# Side-chain changes in an antibody Fv against the head-tail adaptor

The target is the head-tail adaptor, with the sequence: MSTFTILKYDKTGKRNSLGQIIHDFQESSTFDGWIDFLGGEESNAQNAITADSTHIIITFETSLEISISDRVRFKDRDYEVTYVDNPMELDDHLEIFLKAVG

The starting Fv, numbered sequentially along its heavy chain (HC) and light chain (LC), is: VH: EVQLVESGGGLVQPGRSLRLSCTASGFTFSNEPMSWVRQAPGKGLEWVAEILPKPLLKHTEYAESVKGRFTISRDDSKSIVYLQMNSLRTEDTALYYCTRATARKRSGETRFGLFMDVWGKGTTVTVSS VL: DIQMTQSPSSVSASVGDRVTITCRASQSISYSLNWYQQKPGKAPKLLIYAADELESGVPSRFSGSGSGTDFTLTISSLQPEDFASYFCQQSYESPYTFGGGTKVEME

Co-folded model of the target and the binder:
Amino acid sequence: MSTFTILKYDKTGKRNSLGQIIHDFQESSTFDGWIDFLGGEESNAQNAITADSTHIIITFETSLEISISDRVRFKDRDYEVTYVDNPMELDDHLEIFLKAVG
Amino acid sequence: EVQLVESGGGLVQPGRSLRLSCTASGFTFSNEPMSWVRQAPGKGLEWVAEILPKPLLKHTEYAESVKGRFTISRDDSKSIVYLQMNSLRTEDTALYYCTRATARKRSGETRFGLFMDVWGKGTTVTVSS
Amino acid sequence: DIQMTQSPSSVSASVGDRVTITCRASQSISYSLNWYQQKPGKAPKLLIYAADELESGVPSRFSGSGSGTDFTLTISSLQPEDFASYFCQQSYESPYTFGGGTKVEME
């Protein structure tokens, strides 16, 4: 089990030289889970939606506020959230699909 | 009564294989993470592997010392956890415990605590030429 | 990996003594620390999870404290059945590493 940080795109409280508010991905909250590589054959129902995903996080935190506009930081690497699934709407876990950003 | 019973230990030569079994009873096995923890003679405890239940995709994790050689698996219909141990080395000699891993939040916290609340009596693996 | 440094490695004590065992993590692990008791020839038994949460059926003379990197197990008044080895374990991230253990022996 590992800890993950949610990054949310939001105002930084800083301005550029044109007086415009700078927006960036900022650390918001943390959650616990397990990260795994997607082997390309994890689920036939999910392959079409998650084709560009490289990783999955499994978490018990079903009330987690995370969406495809967010990023996840783990071990100094950032991942784009590509899909969030609550399988069969059972509220027992979330599956968070990720694409590595380098 | 919650119970874990390991079997399949024995004396084997280096490079050989062995499969451990752990039979669970007295709880809903299919909902629980399971782990293996080992203890070399006269030494401390070492976490070896974990497997999550089927709703959590049976995700597995391994200690670096066994990664690529050991495989944890589960049969939920029989309530059995397995540890397939390949390419055994003398440093794998230990008493191997099966454990149930439970996740609970500390009161007032968002972080889950993971802990081994049920232990079997262990099965001995001796790797010697 | 997160290294757990447990001290002392052994302690000689008498019934009624207060015993304190410490565990230090190589990085912050928040409250994600467990304590186990192991009697000779027996499997480990959970005492405390999440640093200070007493497992059901564990006597109230056992208590845990700490967060971050420094943690303590205290036995307020040692009983004859408390002579055993004690292990801390971090559960912050896998691999879930154990401390080296503390053997509590009769003086």

All structures and binding effects described here are predicted by computation rather than measured in the laboratory.

## The heavy-chain loops and the target's N-terminus

With asparagine in place of HC Arg111, predicted binding weakens relative to the starting design, the initial running best. The arginine, in CDR-H3, makes a hydrogen bond to target Thr3 and a salt bridge with target Asp32. The mutant cannot be placed reliably on the target, but a short, neutral amide is unlikely to replace that charge pairing.

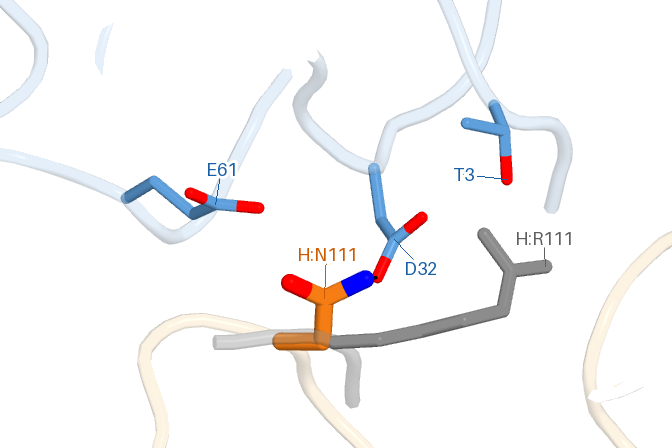
Asparagine (orange) in place of HC Arg111 (gray), with target Thr3, Asp32 and Glu61 (blue). Dashes in these pictures mark polar contacts in a single prediction; the discussion ignores those that don't recur across predictions.

As long as it carries both asparagine in place of HC Pro55 and leucine in place of LC Ser94, the binder is expected to underperform the running best. Both original residues hydrogen-bond through their backbones, the proline to target His93 and the serine to target Met1. The new contacts are uncertain, and neither change can be blamed alone.

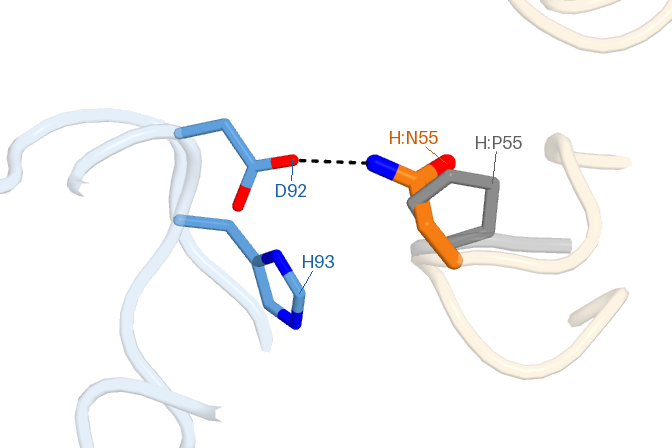
Asparagine in place of HC Pro55, with target Asp92 and His93.

The mutant with tyrosine in place of HC Leu56, isoleucine in place of HC Leu57 and lysine in place of HC Arg111 is predicted to bind worse. The CDR-H2 leucines rest on target Ile58, and HC Leu56 also meets target Phe60 and His93. Lysine preserves the positive charge, but without a dependable model of the complex the source of the loss is unclear.

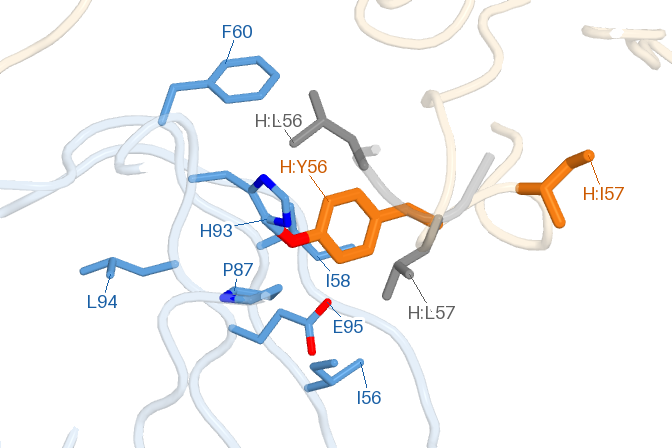
Tyrosine in place of HC Leu56 and isoleucine in place of HC Leu57, with target Ile56, Ile58, Phe60 and His93.

With lysine in place of HC Pro55, computed binding improves. The backbone hydrogen bond to target His93 survives, and the long, positively charged side chain adds a salt bridge with target Asp92. This pairing probably explains the gain, and HC Lys55 is carried forward.

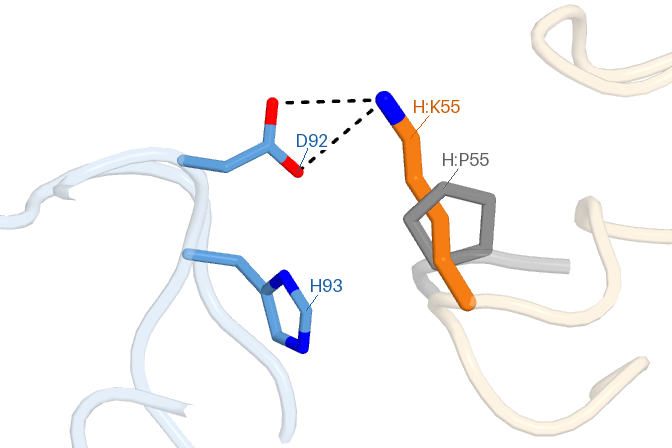
Lysine in place of HC Pro55, with target Asp92 and His93.

A binder with proline back in place of HC Lys55 and isoleucine in place of HC Arg111 is expected to fall far below the running best. Its bound arrangement is unresolved, but neither new side chain is charged. Losing the salt bridges to target Asp92 and Asp32 together is a plausible cause.

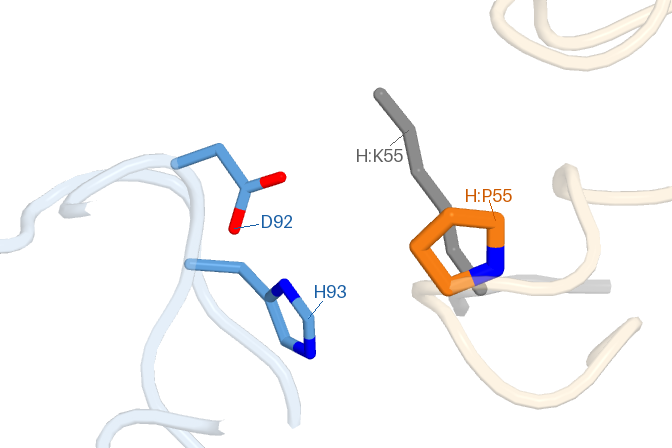
Proline in place of HC Lys55, with target Asp92 and His93.

The mutant with isoleucine in place of LC Tyr96 binds worse in the prediction. This CDR-L3 tyrosine lies against target Met1 and hydrogen-bonds to its backbone. Where isoleucine would sit is uncertain, but it lacks the ring and hydroxyl that appear to hold the target's N-terminus.

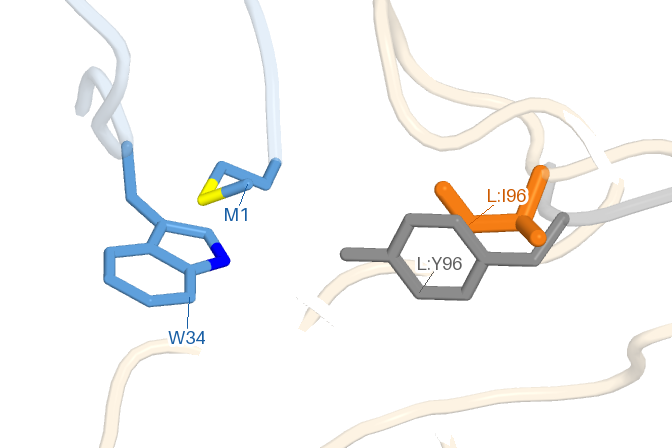
Isoleucine in place of LC Tyr96, with target Met1 and Trp34.

With aspartate in place of LC Ser91 and glycine in place of LC Ser94, modelled binding weakens. LC Ser91 only grazes target Met1, whereas LC Ser94 bonds to that residue's backbone through both main chain and side chain. No trustworthy structure emerges, so the added charge, the lost hydroxyl and a looser loop all remain possible causes.

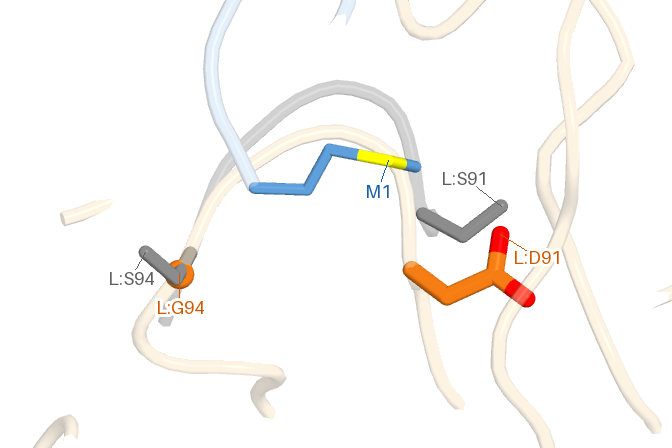
Aspartate in place of LC Ser91 and glycine in place of LC Ser94, with target Met1.

As long as phenylalanine stands in place of HC Arg111, the binder is predicted to trail the running best by a wide margin. The ring's position is unknown, but it can reproduce neither the hydrogen bond to target Thr3 nor the salt bridge with target Asp32. Bulk seems a poor substitute for charge here.

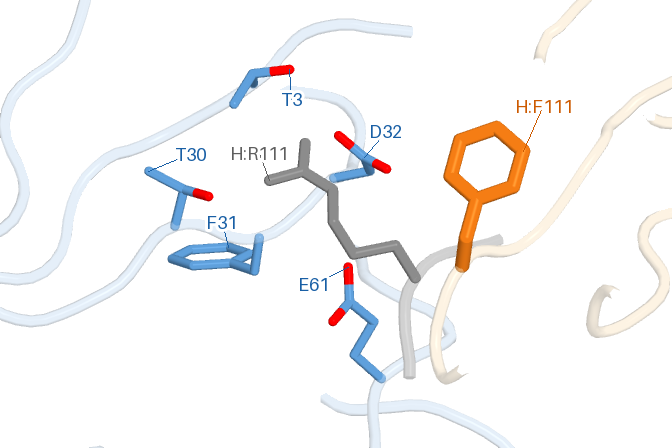
Phenylalanine in place of HC Arg111, with target Thr3, Thr30, Asp32 and Glu61.

## The strands around target Trp34 and Ile58

The mutant with isoleucine in place of HC Pro33, phenylalanine in place of HC Leu57 and leucine in place of LC Tyr92 is predicted to bind far better. In CDR-H1, isoleucine packs against target Trp34, where proline has no lasting contact. Phenylalanine keeps the leucine's contacts with target Ile56 and Ile58 and extends to target Glu95.

LC Leu92 only brushes target Thr3, on which the tyrosine rests, and HC Lys55 loses its backbone bond to target His93. Fuller coverage of the hydrophobic strands may outweigh these losses, although no single change can take the credit. All three enter the running best.

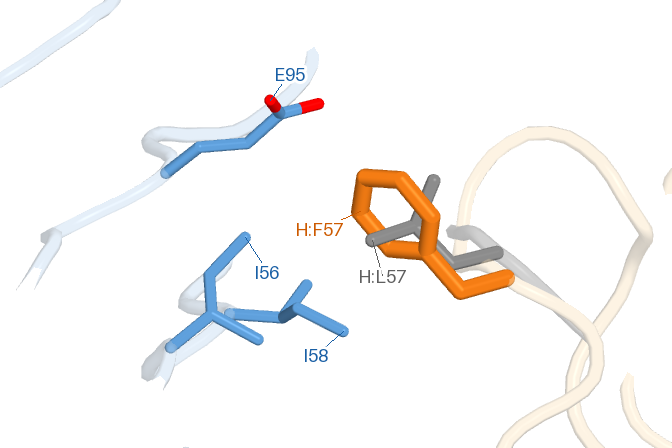
Phenylalanine in place of HC Leu57, with target Ile56, Ile58 and Glu95.

With tyrosine in place of HC Leu56, glutamine in place of LC Glu93 and leucine in place of LC Ser94, predicted binding weakens sharply. Tyrosine retains the packing at its position and adds a hydrogen bond to target Asp92, while glutamine preserves a bond to target Thr3. LC Leu94 keeps the main-chain bond to target Met1 but trades the hydroxyl's bond for packing. Target Met1 also loses its hydrogen bond with HC Glu61 and its packing with LC Tyr96, so a disturbed N-terminus may contribute.

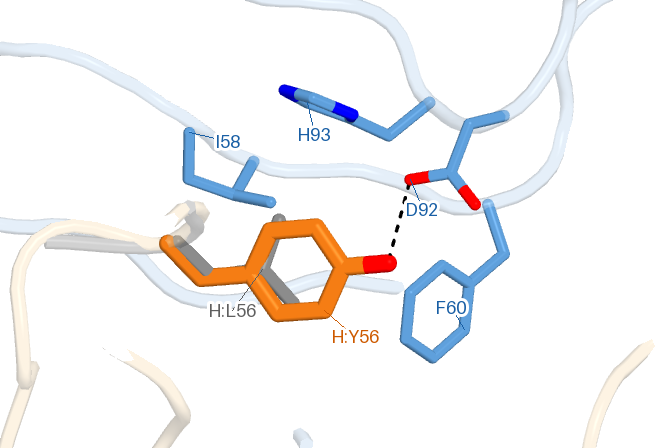
Tyrosine in place of HC Leu56, with target Ile58, Phe60, Asp92 and His93.

A binder with phenylalanine in place of HC Leu114 is expected to track the running best closely. The leucine hardly reaches target Met1, whereas the ring packs against target Met1 and Trp34. HC Ile33 gains contact with target Phe60, but HC Arg111 loses its bond to target Thr3. These effects may cancel, and the change is not kept.

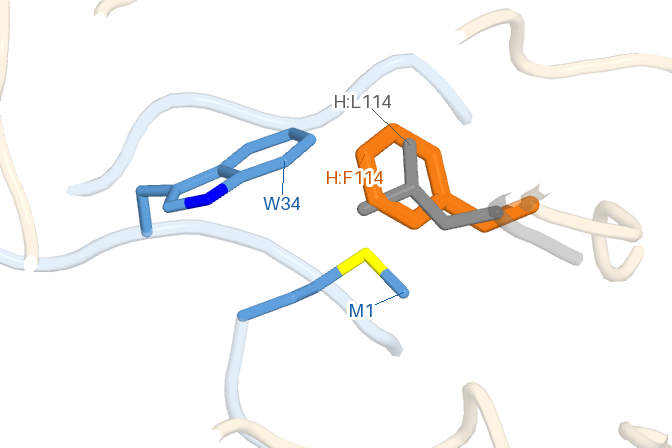
Phenylalanine in place of HC Leu114, with target Met1 and Trp34.

The mutant with aspartate in place of HC Glu50 and phenylalanine in place of HC Leu52 is computed to bind worse. Aspartate, one methylene shorter, loses the glutamate's hydrogen bond to target Trp34, while phenylalanine packs on that ring as leucine does. HC Ile33 shifts its packing from target Trp34 to Phe60. New hydrogen bonds to the tryptophan from HC Glu61 and LC Tyr96 apparently fail to compensate.

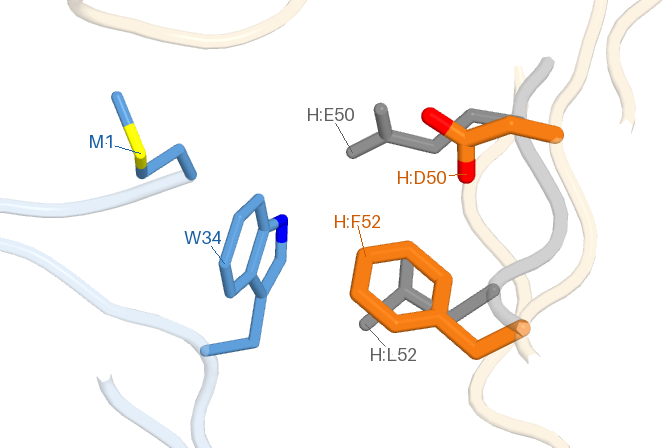
Aspartate in place of HC Glu50 and phenylalanine in place of HC Leu52, with target Met1 and Trp34.

## The target loop from Phe60 to Ser63 and its surroundings

With leucine in place of HC Lys58 and asparagine in place of HC Thr110, predicted binding improves. Neither residue at HC position 58 makes a steady contact with the target. Threonine merely skims target Glu61, but asparagine packs against target Glu61 and Ser63 and hydrogen-bonds to the latter's backbone.

Its neighbours adjust as well: HC Arg111 moves its hydrogen bond from target Thr3 to Thr30, and HC Phe112 gains packing on target Asp32 and Trp34. Elsewhere, HC Glu61 loses contact with that tryptophan. The pattern suggests a better-seated CDR-H3, though the changes are not separated here. Both are carried forward.

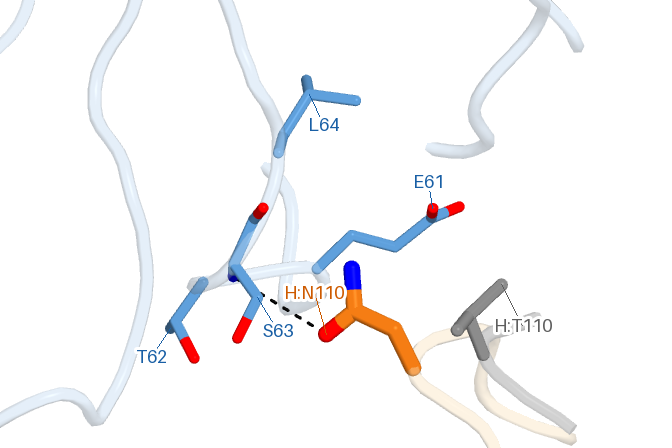
Asparagine in place of HC Thr110, with target Glu61, Thr62, Ser63 and Leu64.

As long as it includes tyrosine in place of HC Leu56 and valine in place of LC Ser94, the binder is expected to underperform the running best. Tyrosine again keeps the packing and adds a bond to target Asp92. Valine retains the main-chain bond to target Met1, but that residue loses its bonds with the serine hydroxyl and HC Glu61. The N-terminus is again a plausible source of the loss, although a cost from tyrosine cannot be excluded.

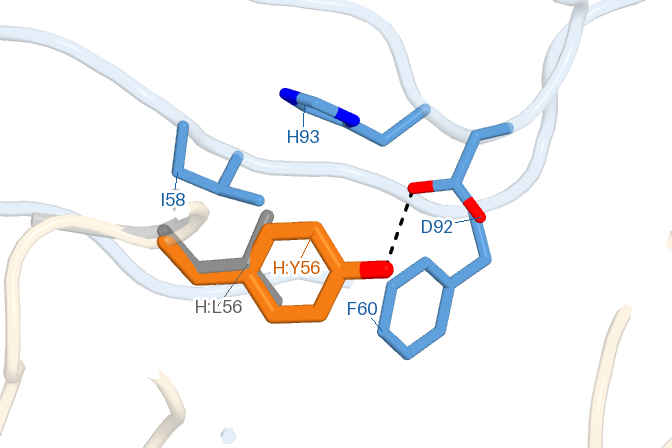
Tyrosine in place of HC Leu56, beside target Ile58, Phe60, Asp92 and His93.

The mutant with glycine in place of HC Ala103 and leucine in place of LC Glu93 binds worse in the model. Glycine removes the methyl group that rests on target Phe60. HC Arg111 also loses its bond to target Thr30, and HC Phe112 its packing on target Asp32 and Trp34. Leucine packs against target Ser2 and Thr3, where glutamate only grazes the N-terminus, but this seems not to offset the losses in CDR-H3.

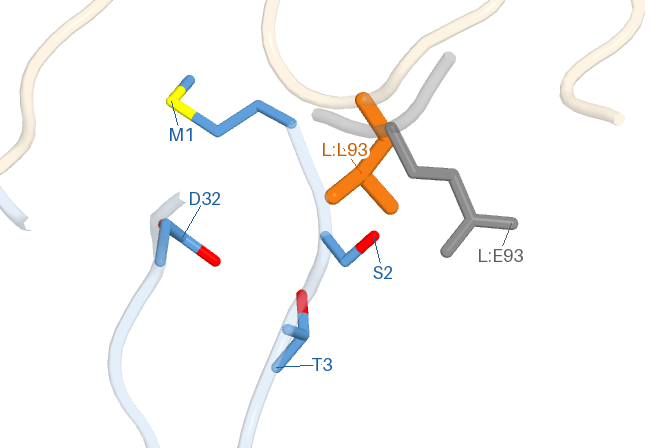
Leucine in place of LC Glu93, with target Met1, Ser2, Thr3 and Asp32.

With asparagine in place of HC Arg111 in the present running best, computed binding weakens. Here arginine hydrogen-bonds to target Thr30 and forms salt bridges with target Asp32 and Glu61. Asparagine makes only glancing contact with the glutamate, which supports the inference that this acidic patch favors a long, positive side chain.

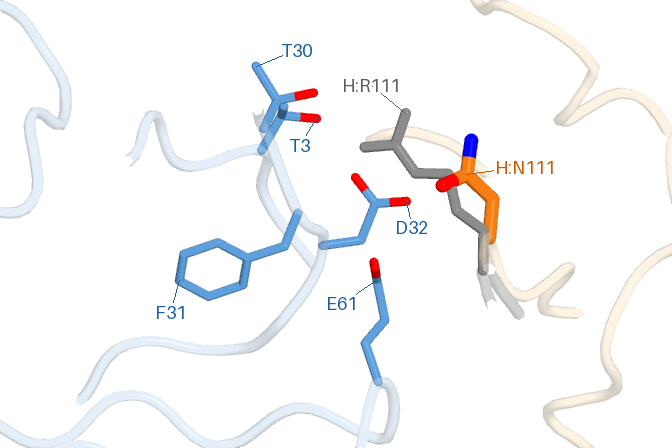
Asparagine in place of HC Arg111, with target Thr30, Asp32 and Glu61.

A binder with leucine in place of HC Asn110 is predicted to fall short of the running best. Leucine is similar in size, but its side chain cannot hydrogen-bond to the backbone of target Ser63, and the packing on target Glu61 and Ser63 fades. Because this change is made alone, it points to a real contribution from the amide in the model.

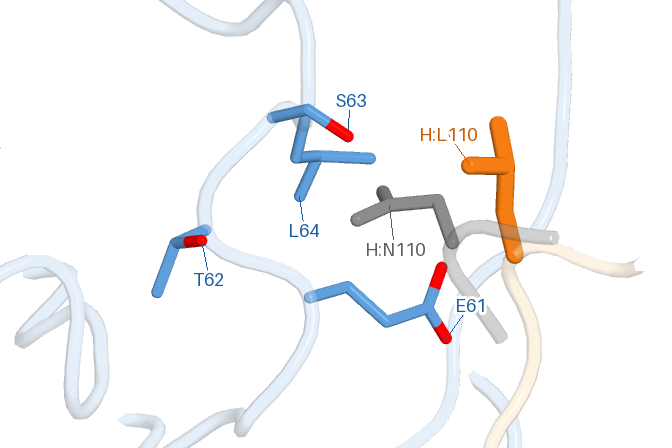
Leucine in place of HC Asn110, with target Glu61, Thr62, Ser63 and Leu64.

The mutant with valine in place of HC Glu50 and phenylalanine in place of HC Ala103 is predicted to bind far worse. Valine gives up the hydrogen bond to target Trp34, while phenylalanine reaches beyond target Phe60 to Met1 and Trp34. HC Ile33, Leu56 and Arg111 lose contacts with target Trp34, Ile58 and Thr30, respectively. The missing bond, crowding by the ring, or both may be responsible.

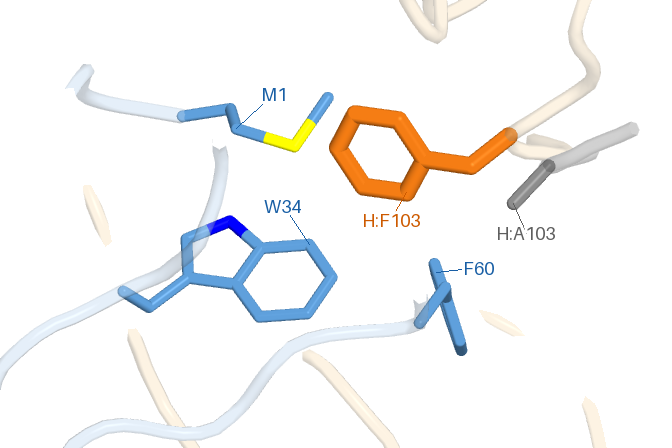
Phenylalanine in place of HC Ala103, with target Met1, Trp34 and Phe60.

## The interface as a whole

The best design of the series carries HC Ile33, Lys55, Phe57, Leu58 and Asn110, together with LC Leu92. It is predicted to bind far better than the starting design, and confidence in its modelled interface is moderate.

Its sequence is: VH: EVQLVESGGGLVQPGRSLRLSCTASGFTFSNEIMSWVRQAPGKGLEWVAEILPKKLFLHTEYAESVKGRFTISRDDSKSIVYLQMNSLRTEDTALYYCTRATARKRSGENRFGLFMDVWGKGTTVTVSS VL: DIQMTQSPSSVSASVGDRVTITCRASQSISYSLNWYQQKPGKAPKLLIYAADELESGVPSRFSGSGSGTDFTLTISSLQPEDFASYFCQQSLESPYTFGGGTKVEME

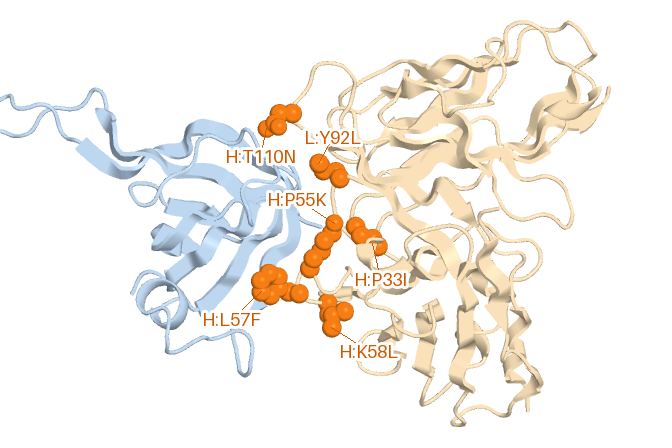
The final complex, with the target in pale blue, the binder in pale orange and the side chains that differ from the start as orange spheres.

The predictions favor hydrophobic cover over target Trp34, Ile56, Ile58 and Phe60, supplied by HC Ile33, Leu52, Leu56, Phe57, Phe112 and the small Ala103. Around this patch they favor positive side chains opposite acidic ones: HC Lys55 at target Asp92, and HC Arg111 at target Asp32 and Glu61. They also favor polar groups with the reach to hydrogen-bond, such as HC Glu50 to target Trp34 and HC Asn110 to the backbone of target Ser63. LC Ser94, LC Tyr96 and the framework residue HC Glu61 hold the backbone of target Met1.

The clearest changes to avoid are those that remove the charge of HC Arg111 or put an aliphatic side chain in place of HC Asn110 or LC Tyr96. Tyrosine at HC position 56 and replacements of HC Glu50, HC Ala103 or LC Ser94 also accompany weaker predicted binding, although each is seen only in combination with other changes.